# Nanobody substitutions along the helices of a UPF0122 protein

One helical glutamate sat at the center of this site, touched by three residues of a nanobody's CDR3 loop. It belonged to the target, UPF0122 protein GMD30_06910 from Eubacteriales. All structures and effects described here came from a structural model and remain plausible but untested predictions.

Target sequence: MEEKLQQAYLYDFYGELLNEHQRRIYEDFVFNDLSLGEIAGEEGITRQGVADMIKRCGKKLSDYEKKLHLVEKFLSVKQDVEEIHRLAEQFHQTKDEQIVEQIATISNQILEEL

Starting nanobody: QVQLVESGGGLVQAGDSLRLSCAASGRTFSRGLMGWFRQALGKEREFVAVINLGDGSTYYTDSVKGRFTISRDNAKNTVYLQMNSLKPEDTAVYYCARSNRSYLLYYDDAEPYDYWGQGTQVTVSS

Predicted complex (target, then binder):
């Protein structure tokens, strides 16, 4: 997974656990594509201070995920639902009853993962 | 329950090739991740390669890219690791691992994998 996309998912799930200052800086860097220099200018701190804050925020978000696994669970379920959708389209074309069995199997796997 | 059995390890010379197999017992798996880790003497276990059984995507640690290939045979419920151009630093016990999740964010960490094989020794002499 691309690093920026991974950072976005981590922030979506855990960003509310950061303080307001951390959230502002992290959003500018990850979502608004501001440079360290641009952020430093806006915040009135050094470029190194911005880089250090971003690194600490990223580690904090990663540490939450390693304990809670919410991003991993979400992406696993999303992939399973995408496969169910693909199988449903395939059933529309073939009417193969084995496809219904595959959908049922994946659905049960999702329930076991939740 | 799932049991993983590795085979194909041995002693080879640098530059040789070797193919490891990991047979999974129990249900036939069309989903989940299966991969290989290795542990050299006195070192931590490290990620080698993984295949997503659902979409067929593969990932490798940098030191083996271009030399190792992970593949699957769904009919045999088996995953393979083809190791070409072997080097002495590839010497390790190789472990097969499996996760039932369809996606792992940190697929190169050992902790998300639920099932492990007993390991097979690969020794590459110079």
């Amino acid at each position: 997974m691309e690093e920026k996309l991974q950072q976005a998912y981590l922030y979506d799930f855990y960003g509310e656990l950061l303080n307001e200052h951390q959230r502002r800086i992290y959003e500018d860097f990850v979502f608004n594509d501001l440079s360290l220099g641009e952020i430093a200018g806006e915040e009135g701190i050094t470029r190194q201070g911005v880089a250090d804050m971003i690194k600490r925020c990223g580690k904090k978000l990663s540490d939450y995920e390693k304990k809670l696994h919410l991003v991993e669970k979400f992406l696993s379920v999303k992939q399973d639902v995408e496969e169910i959708h693909r199988l449903a389209e395939q059933f529309h074309q073939t009417k193969d009853e084995q496809i219904v069995e595959q959908i049922a199997t994946i659905s049960n796997q999702i329930l076991e993962e939740l | 329950q799932v049991q993983l059995v590795e085979s194909g390890g041995g002693l080879v010379q640098a530059g040789d090739s070797l193919r490891l197999s990991c047979a999974a017992s129990g249900r036939t798996f069309s989903r989940g991740l299966m991969g290989w880790f290795r542990q050299a003497l006195g070192k931590e276990r490290e990620f080698v390669a993984v295949i997503n059984l659902g979409d067929g995507s593969t990932y490798y640690t940098d030191s083996v890219k271009g030399r190792f290939t992970i593949s699957r045979d769904n009919a045999k419920n088996t995953v393979y690791l083809q190791m070409n151009s072997l080097k002495p630093e590839d010497t390790a016990v190789y472990y097969c691992a499996r996760s039932n999740r369809s996606y792992l964010l940190y697929y190169d960490d050992a902790e998300p994998y639920d099932y492990w094989g007993q390991g097979t020794q690969v020794t590459v002499s110079s």

Numbering runs sequentially along each chain, not by an antibody scheme. That central glutamate was Glu72, flanked by the target's Lys66 on one side and Asp80 on the other. Each variant was built on the best nanobody so far, the template, and replaced it only if predicted to bind better.

## Around target Glu72 and Gln79

The variant with Asn52Thr, Arg101Asn and Leu105Arg was predicted to bind more weakly. In CDR3, Arg101 had formed a salt bridge with target Glu72, while Leu105 had lain against target Met1, Gln6, Glu65 and Val71. CDR2's Asn52 had only grazed target Gln79. No reliable pose emerged, perhaps because a charge pair and a nonpolar contact were disturbed together.

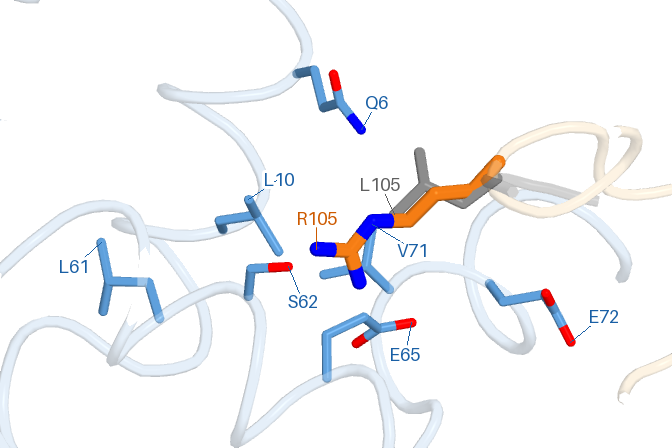
Leu105Arg, overlaid on the template's pose near target Glu65, Val71 and Glu72, with the old side chain gray, the new one orange and target residues blue. Here and below, any dashes link polar atoms that lie close in one sampled model; the description keeps to bonds found in a majority of the models.

For Asn52Tyr with Arg101Gly, the predicted effect was negative. The model could not place this variant with confidence, but glycine has no side chain to pair with target Glu72.

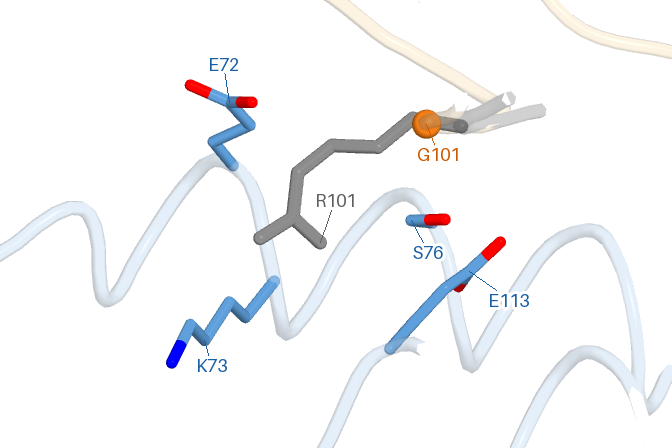
Arg101Gly near target Glu72, Lys73 and Ser76.

Asp55Tyr with Leu104Arg was predicted to bind worse. Asp55, in CDR2, had brushed target Gln79, and Leu104 had rested on target Glu72. Arginine might seem suited to that acid, but the pose was uncertain and the contacts offered no explanation.

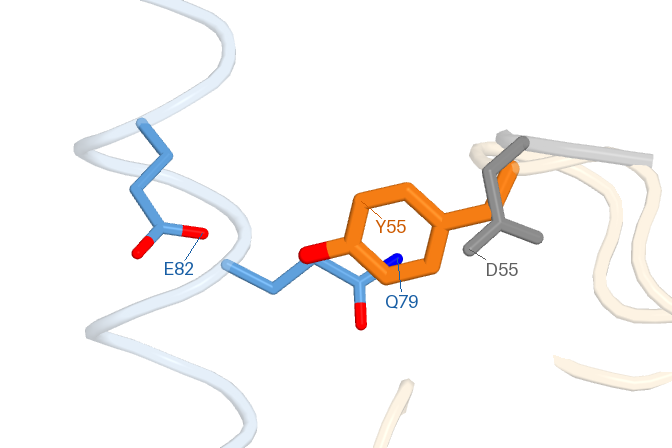
Asp55Tyr, overlaid on the template's pose near target Gln79 and Glu82.

Ser102Arg and Leu105Ile gave weaker predicted binding, and the starting design remained the template. Ser102 had hydrogen-bonded to target Ser76 and Asp80. Arginine may have been too bulky there, although no dependable pose showed this and the isoleucine could have contributed.

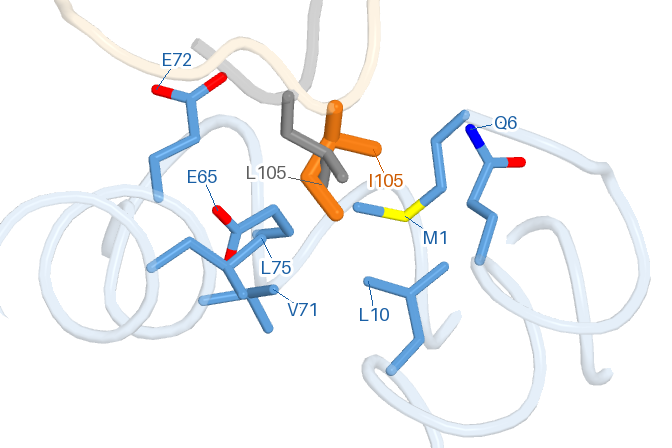
Leu105Ile among target Met1, Val71 and Glu72.

## The flanks at target Lys66 and Asp80

Combining Asp55Tyr, Tyr106Trp and Asp109Glu gave a variant predicted to bind more tightly, which became the template. Tyr55 reached beyond the aspartate's light touch, lying against target Gln79 and Glu83 and hydrogen-bonding to Asp80. Trp106 gave up the tyrosine's hydrogen bond to target Ser62 but covered Leu10, Ser62, Glu65 and Lys66. Glu109 preserved the salt bridge to target Lys66.

Elsewhere, the nanobody's Arg31 gained a salt bridge to target Glu113, and Ser102 switched its hydrogen bonds to that same residue. Broader aromatic coverage of both flanks plausibly helped, but no substitution could be credited alone.

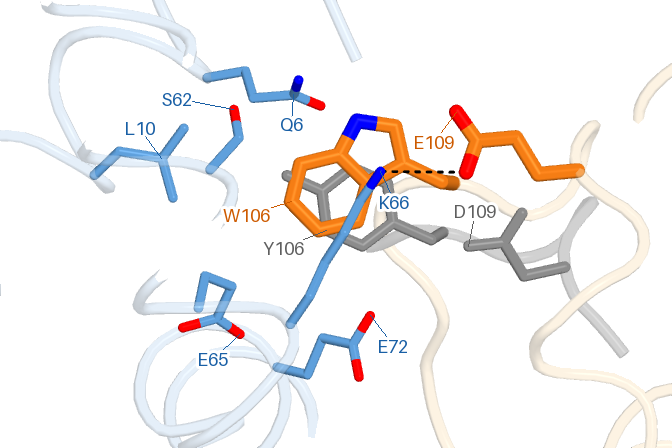
Tyr106Trp and Asp109Glu near target Leu10, Ser62, Glu65 and Lys66.

## Between target Met1 and Glu113

The predicted effect of Ser102Leu, Tyr103Leu and Tyr107Leu was strongly negative. Ser102 had bonded to target Glu113, Tyr103 had covered target Leu75 and Ser76, and Tyr107 had skimmed target Met1. The resulting pose was unreliable; leucines supply neither hydroxyl groups nor flat rings.

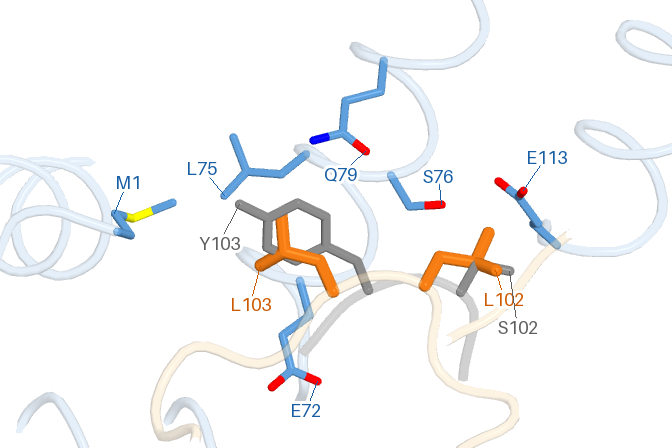
Tyr103Leu and Ser102Leu near target Leu75, Ser76 and Glu113.

With Arg31Thr and Ser102Gly, the nanobody was predicted to bind far worse, and it found no settled pose. CDR1's Arg31 had bridged target Asp80 and Glu113 and hydrogen-bonded to target Gln109. Short, neutral threonine cannot span two acids, and glycine also removed the serine's hydroxyl.

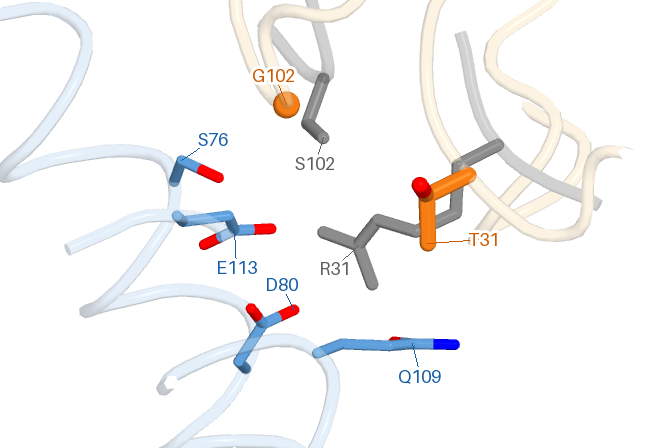
Arg31Thr and Ser102Gly near target Asp80, Gln109 and Glu113.

Ser102Asp with Tyr103His was predicted to bind much more weakly. Its placement was unclear, but aspartate near target Glu113 would invite repulsion, and histidine offers target Leu75 a smaller, more polar ring.

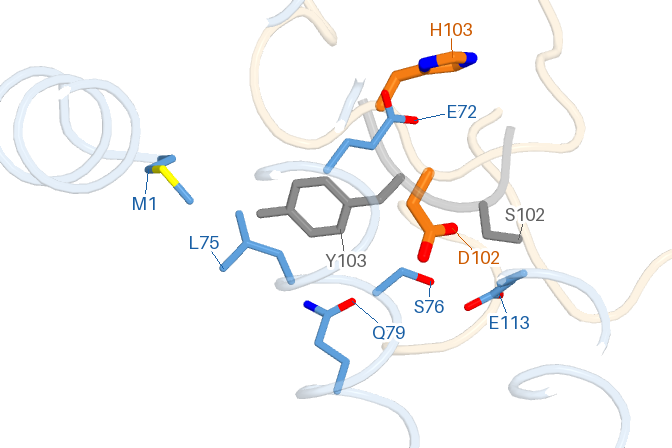
Tyr103His and Ser102Asp near target Leu75, Ser76 and Glu113.

Asn52Ile and Leu105Lys had a large negative predicted effect, leaving the binding mode unresolved. Asn52 had offered little contact, whereas Leu105 had nestled among target Met1, Glu65, Val71 and Glu72. Despite the acids, that spot may favor a nonpolar side chain, since arginine had also appeared in a weaker-ranked variant.

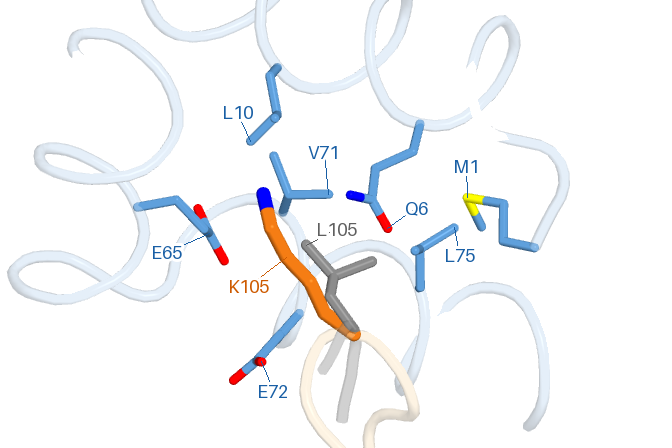
Leu105Lys, overlaid on the template's pose near target Met1, Val71 and Glu72.

Pairing Ser102Asp with Tyr103Pro also gave far weaker predicted binding, with no trustworthy pose. Besides the possible repulsion from target Glu113, proline removed the ring that had covered target Leu75 and may have distorted the loop.

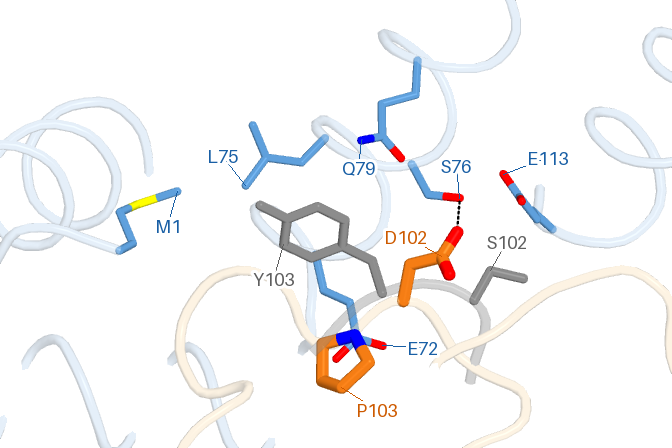
Tyr103Pro and Ser102Asp near target Leu75, Ser76 and Glu113.

## From the aromatic flanks to the start of CDR3

The variant carrying Tyr55Ser, Trp106Leu and Asp108Thr was predicted to bind much worse, and the model could not position it reliably. Asp108 had made no lasting contact, so losing the rings against target Gln79 and Lys66 seemed the likelier cause.

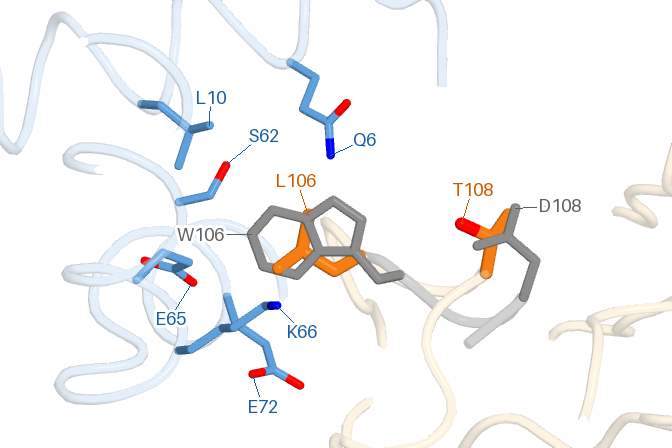
Trp106Leu and Asp108Thr near target Leu10, Glu65 and Lys66.

For Asn100Glu with Ser102Gly, the predicted effect was positive, and both entered the template. Position 100 had no stable target contact before or after. Gly102 lost the hydrogen bond to target Glu113 and only brushed Ser76, Gln79 and Glu113, so the contacts did not explain the gain. Glycine's tolerance here did suggest that Arg31Thr had driven its earlier pairing's decline.

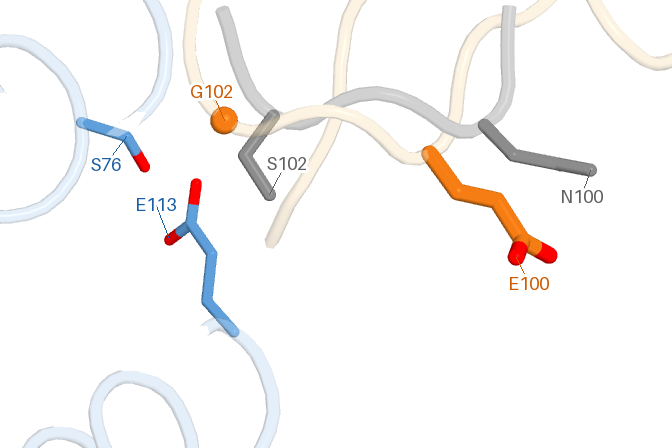
Ser102Gly and Asn100Glu near target Ser76 and Glu113.

## Across the three loops

Arg31Tyr, Tyr55Lys and Leu104Phe together were predicted to bind far more weakly. Leu104 had by then only grazed target Glu72, but Arg31 and Tyr55 had both engaged target Asp80. No convincing pose formed; lysine's charge apparently could not compensate for losing the arginine and the ring.

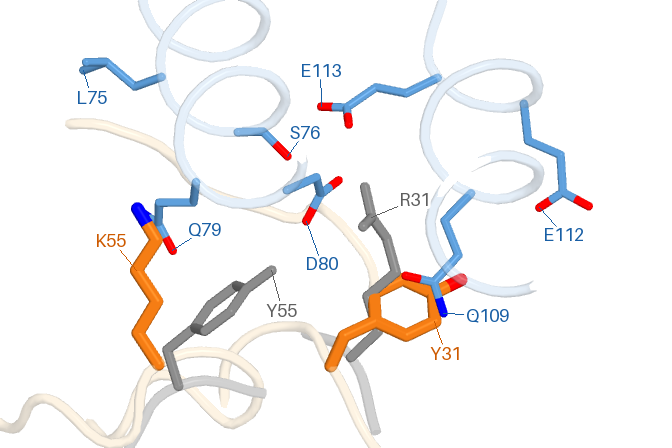
Arg31Tyr and Tyr55Lys, overlaid on the template's pose near target Gln79, Asp80 and Glu113.

Leu105Ile with Glu109Asp was predicted to bind worse. Ile105 kept the backbone hydrogen bond to target Glu72 but traded contact with Met1 for Gln6. Asp109 scarcely reached target Lys66, although it had formed the salt bridge in the starting design. The longer glutamate may have suited this template better.

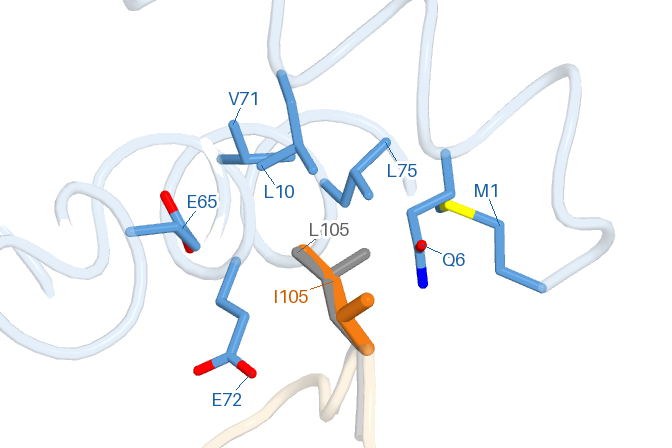
Leu105Ile among target Met1, Gln6, Val71 and Glu72.

Predicted binding was much weaker with Tyr55Gln and Tyr103Leu, and the pose was doubtful. The tyrosines had covered target Gln79 and Glu83, and Leu75 and Ser76, respectively. Their replacements probably offered too little flat surface.

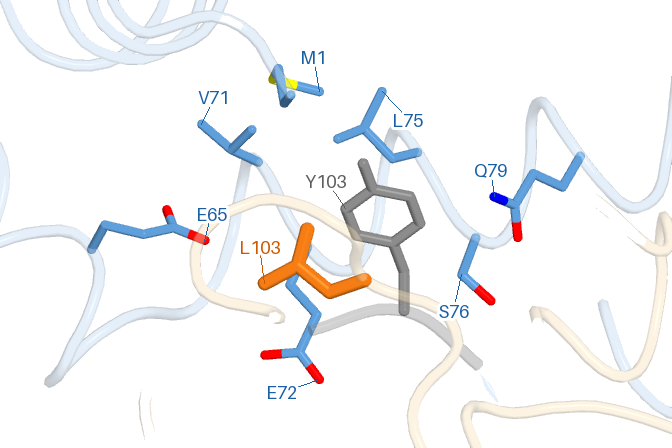
Tyr103Leu near target Met1, Leu75 and Ser76.

Arg31Gly with Tyr103Leu had a strongly negative predicted effect. No credible pose remained once the arginine linking target Asp80 and Glu113 and the ring over target Leu75 were both gone, though their shares could not be separated.

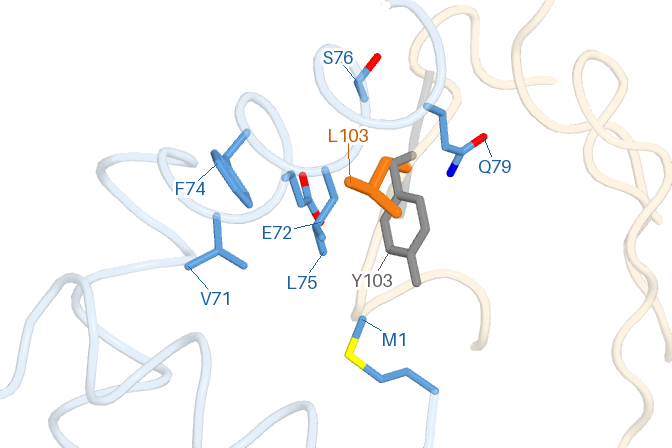
Tyr103Leu, overlaid on the template's pose near target Leu75, Ser76 and Gln79.

Leu33Tyr in CDR1 and Gly54Ser in CDR2 were predicted to bind more tightly and were carried forward. Neither position touched the target consistently, before or after. They may have supported the neighboring loop residues, but the contacts gave no reason.

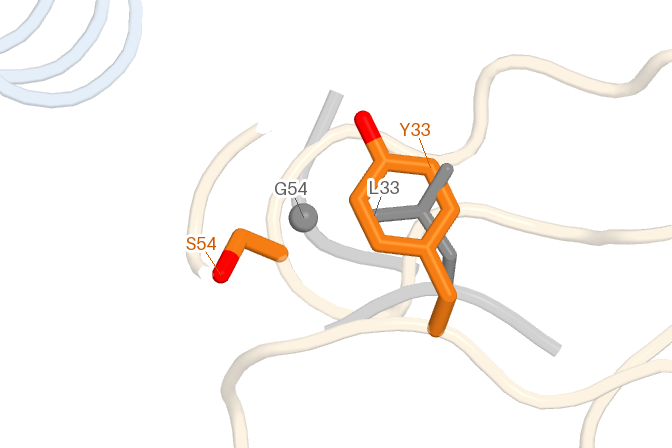
Leu33Tyr and Gly54Ser, with no target residue close enough to be drawn.

The variant with Arg101Tyr and Glu109Gln was predicted to bind far worse. Tyr101 left target Glu72 to lie against and hydrogen-bond with target His69, while the nanobody's new Gln109 hardly met target Lys66. Neutral contacts seemed a poor exchange for the salt bridges.

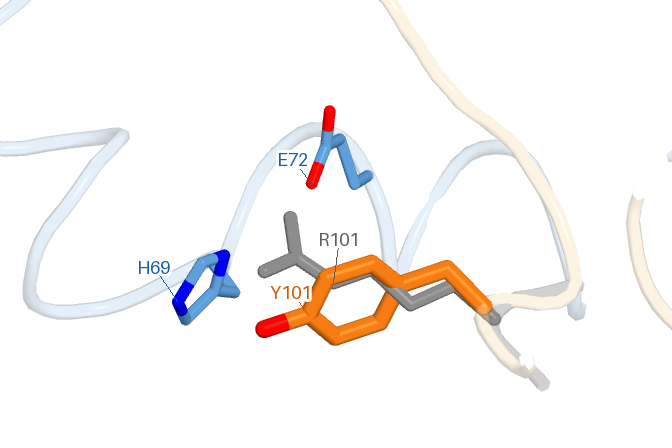
Arg101Tyr near target His69 and Glu72.

Tyr55Ser, Leu105Ile and Trp106Phe gave much weaker predicted binding. Ser55 lost the tyrosine's hold on target Gln79, Asp80 and Glu83. Ile105 again exchanged target Met1 for Gln6, and Phe106 kept target Ser62, Glu65 and Lys66 but no longer reached Gln6. The shrunken contact surface probably accounted for the decline.

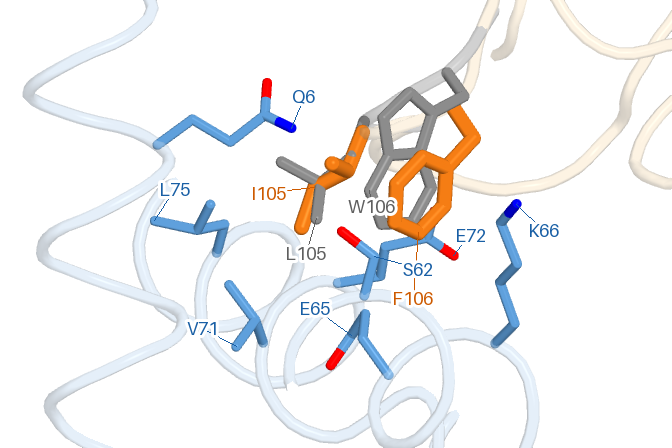
Leu105Ile and Trp106Phe near target Gln6, Glu65, Lys66 and Val71.

## The whole interface

The best design carried Leu33Tyr, Gly54Ser, Asp55Tyr, Asn100Glu, Ser102Gly, Tyr106Trp and Asp109Glu. It was predicted to bind far more tightly than the starting nanobody, with a confidently modelled interface.

Final nanobody: QVQLVESGGGLVQAGDSLRLSCAASGRTFSRGYMGWFRQALGKEREFVAVINLSYGSTYYTDSVKGRFTISRDNAKNTVYLQMNSLKPEDTAVYYCARSERGYLLWYDEAEPYDYWGQGTQVTVSS

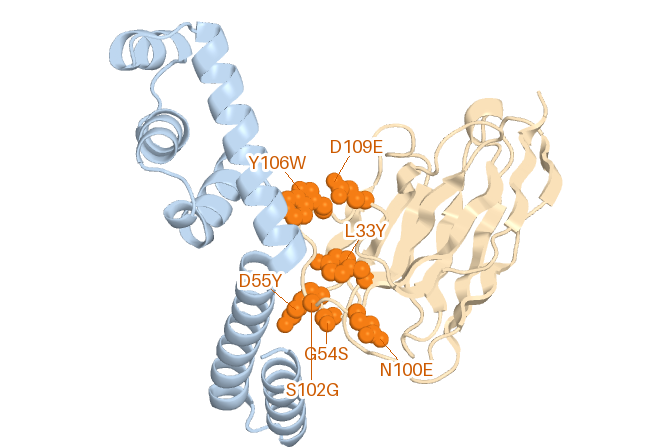
The final complex, with the target pale blue, the nanobody pale orange and side chains that differ from the start as orange spheres.

Although substitutions were never tested singly, the predictions favored a consistent pattern. Long charged side chains on the nanobody met opposite charges on the target: Arg31 with Asp80 and Glu113, Arg101 with Glu72, and Glu109 with Lys66. Large rings covered the helices: Tyr55 on target Gln79 and Glu83, Tyr103 on target Leu75 and Ser76, and Trp106 on target Ser62, Glu65 and Lys66. Between them, Leu105 fitted against target Met1 and Val71, its backbone bonded to Glu72.

The predictions favored keeping nanobody position 102 small and uncharged. They argued against neutralizing the salt bridges, shrinking the rings, or putting a positive charge at position 105 merely because target acids lay nearby.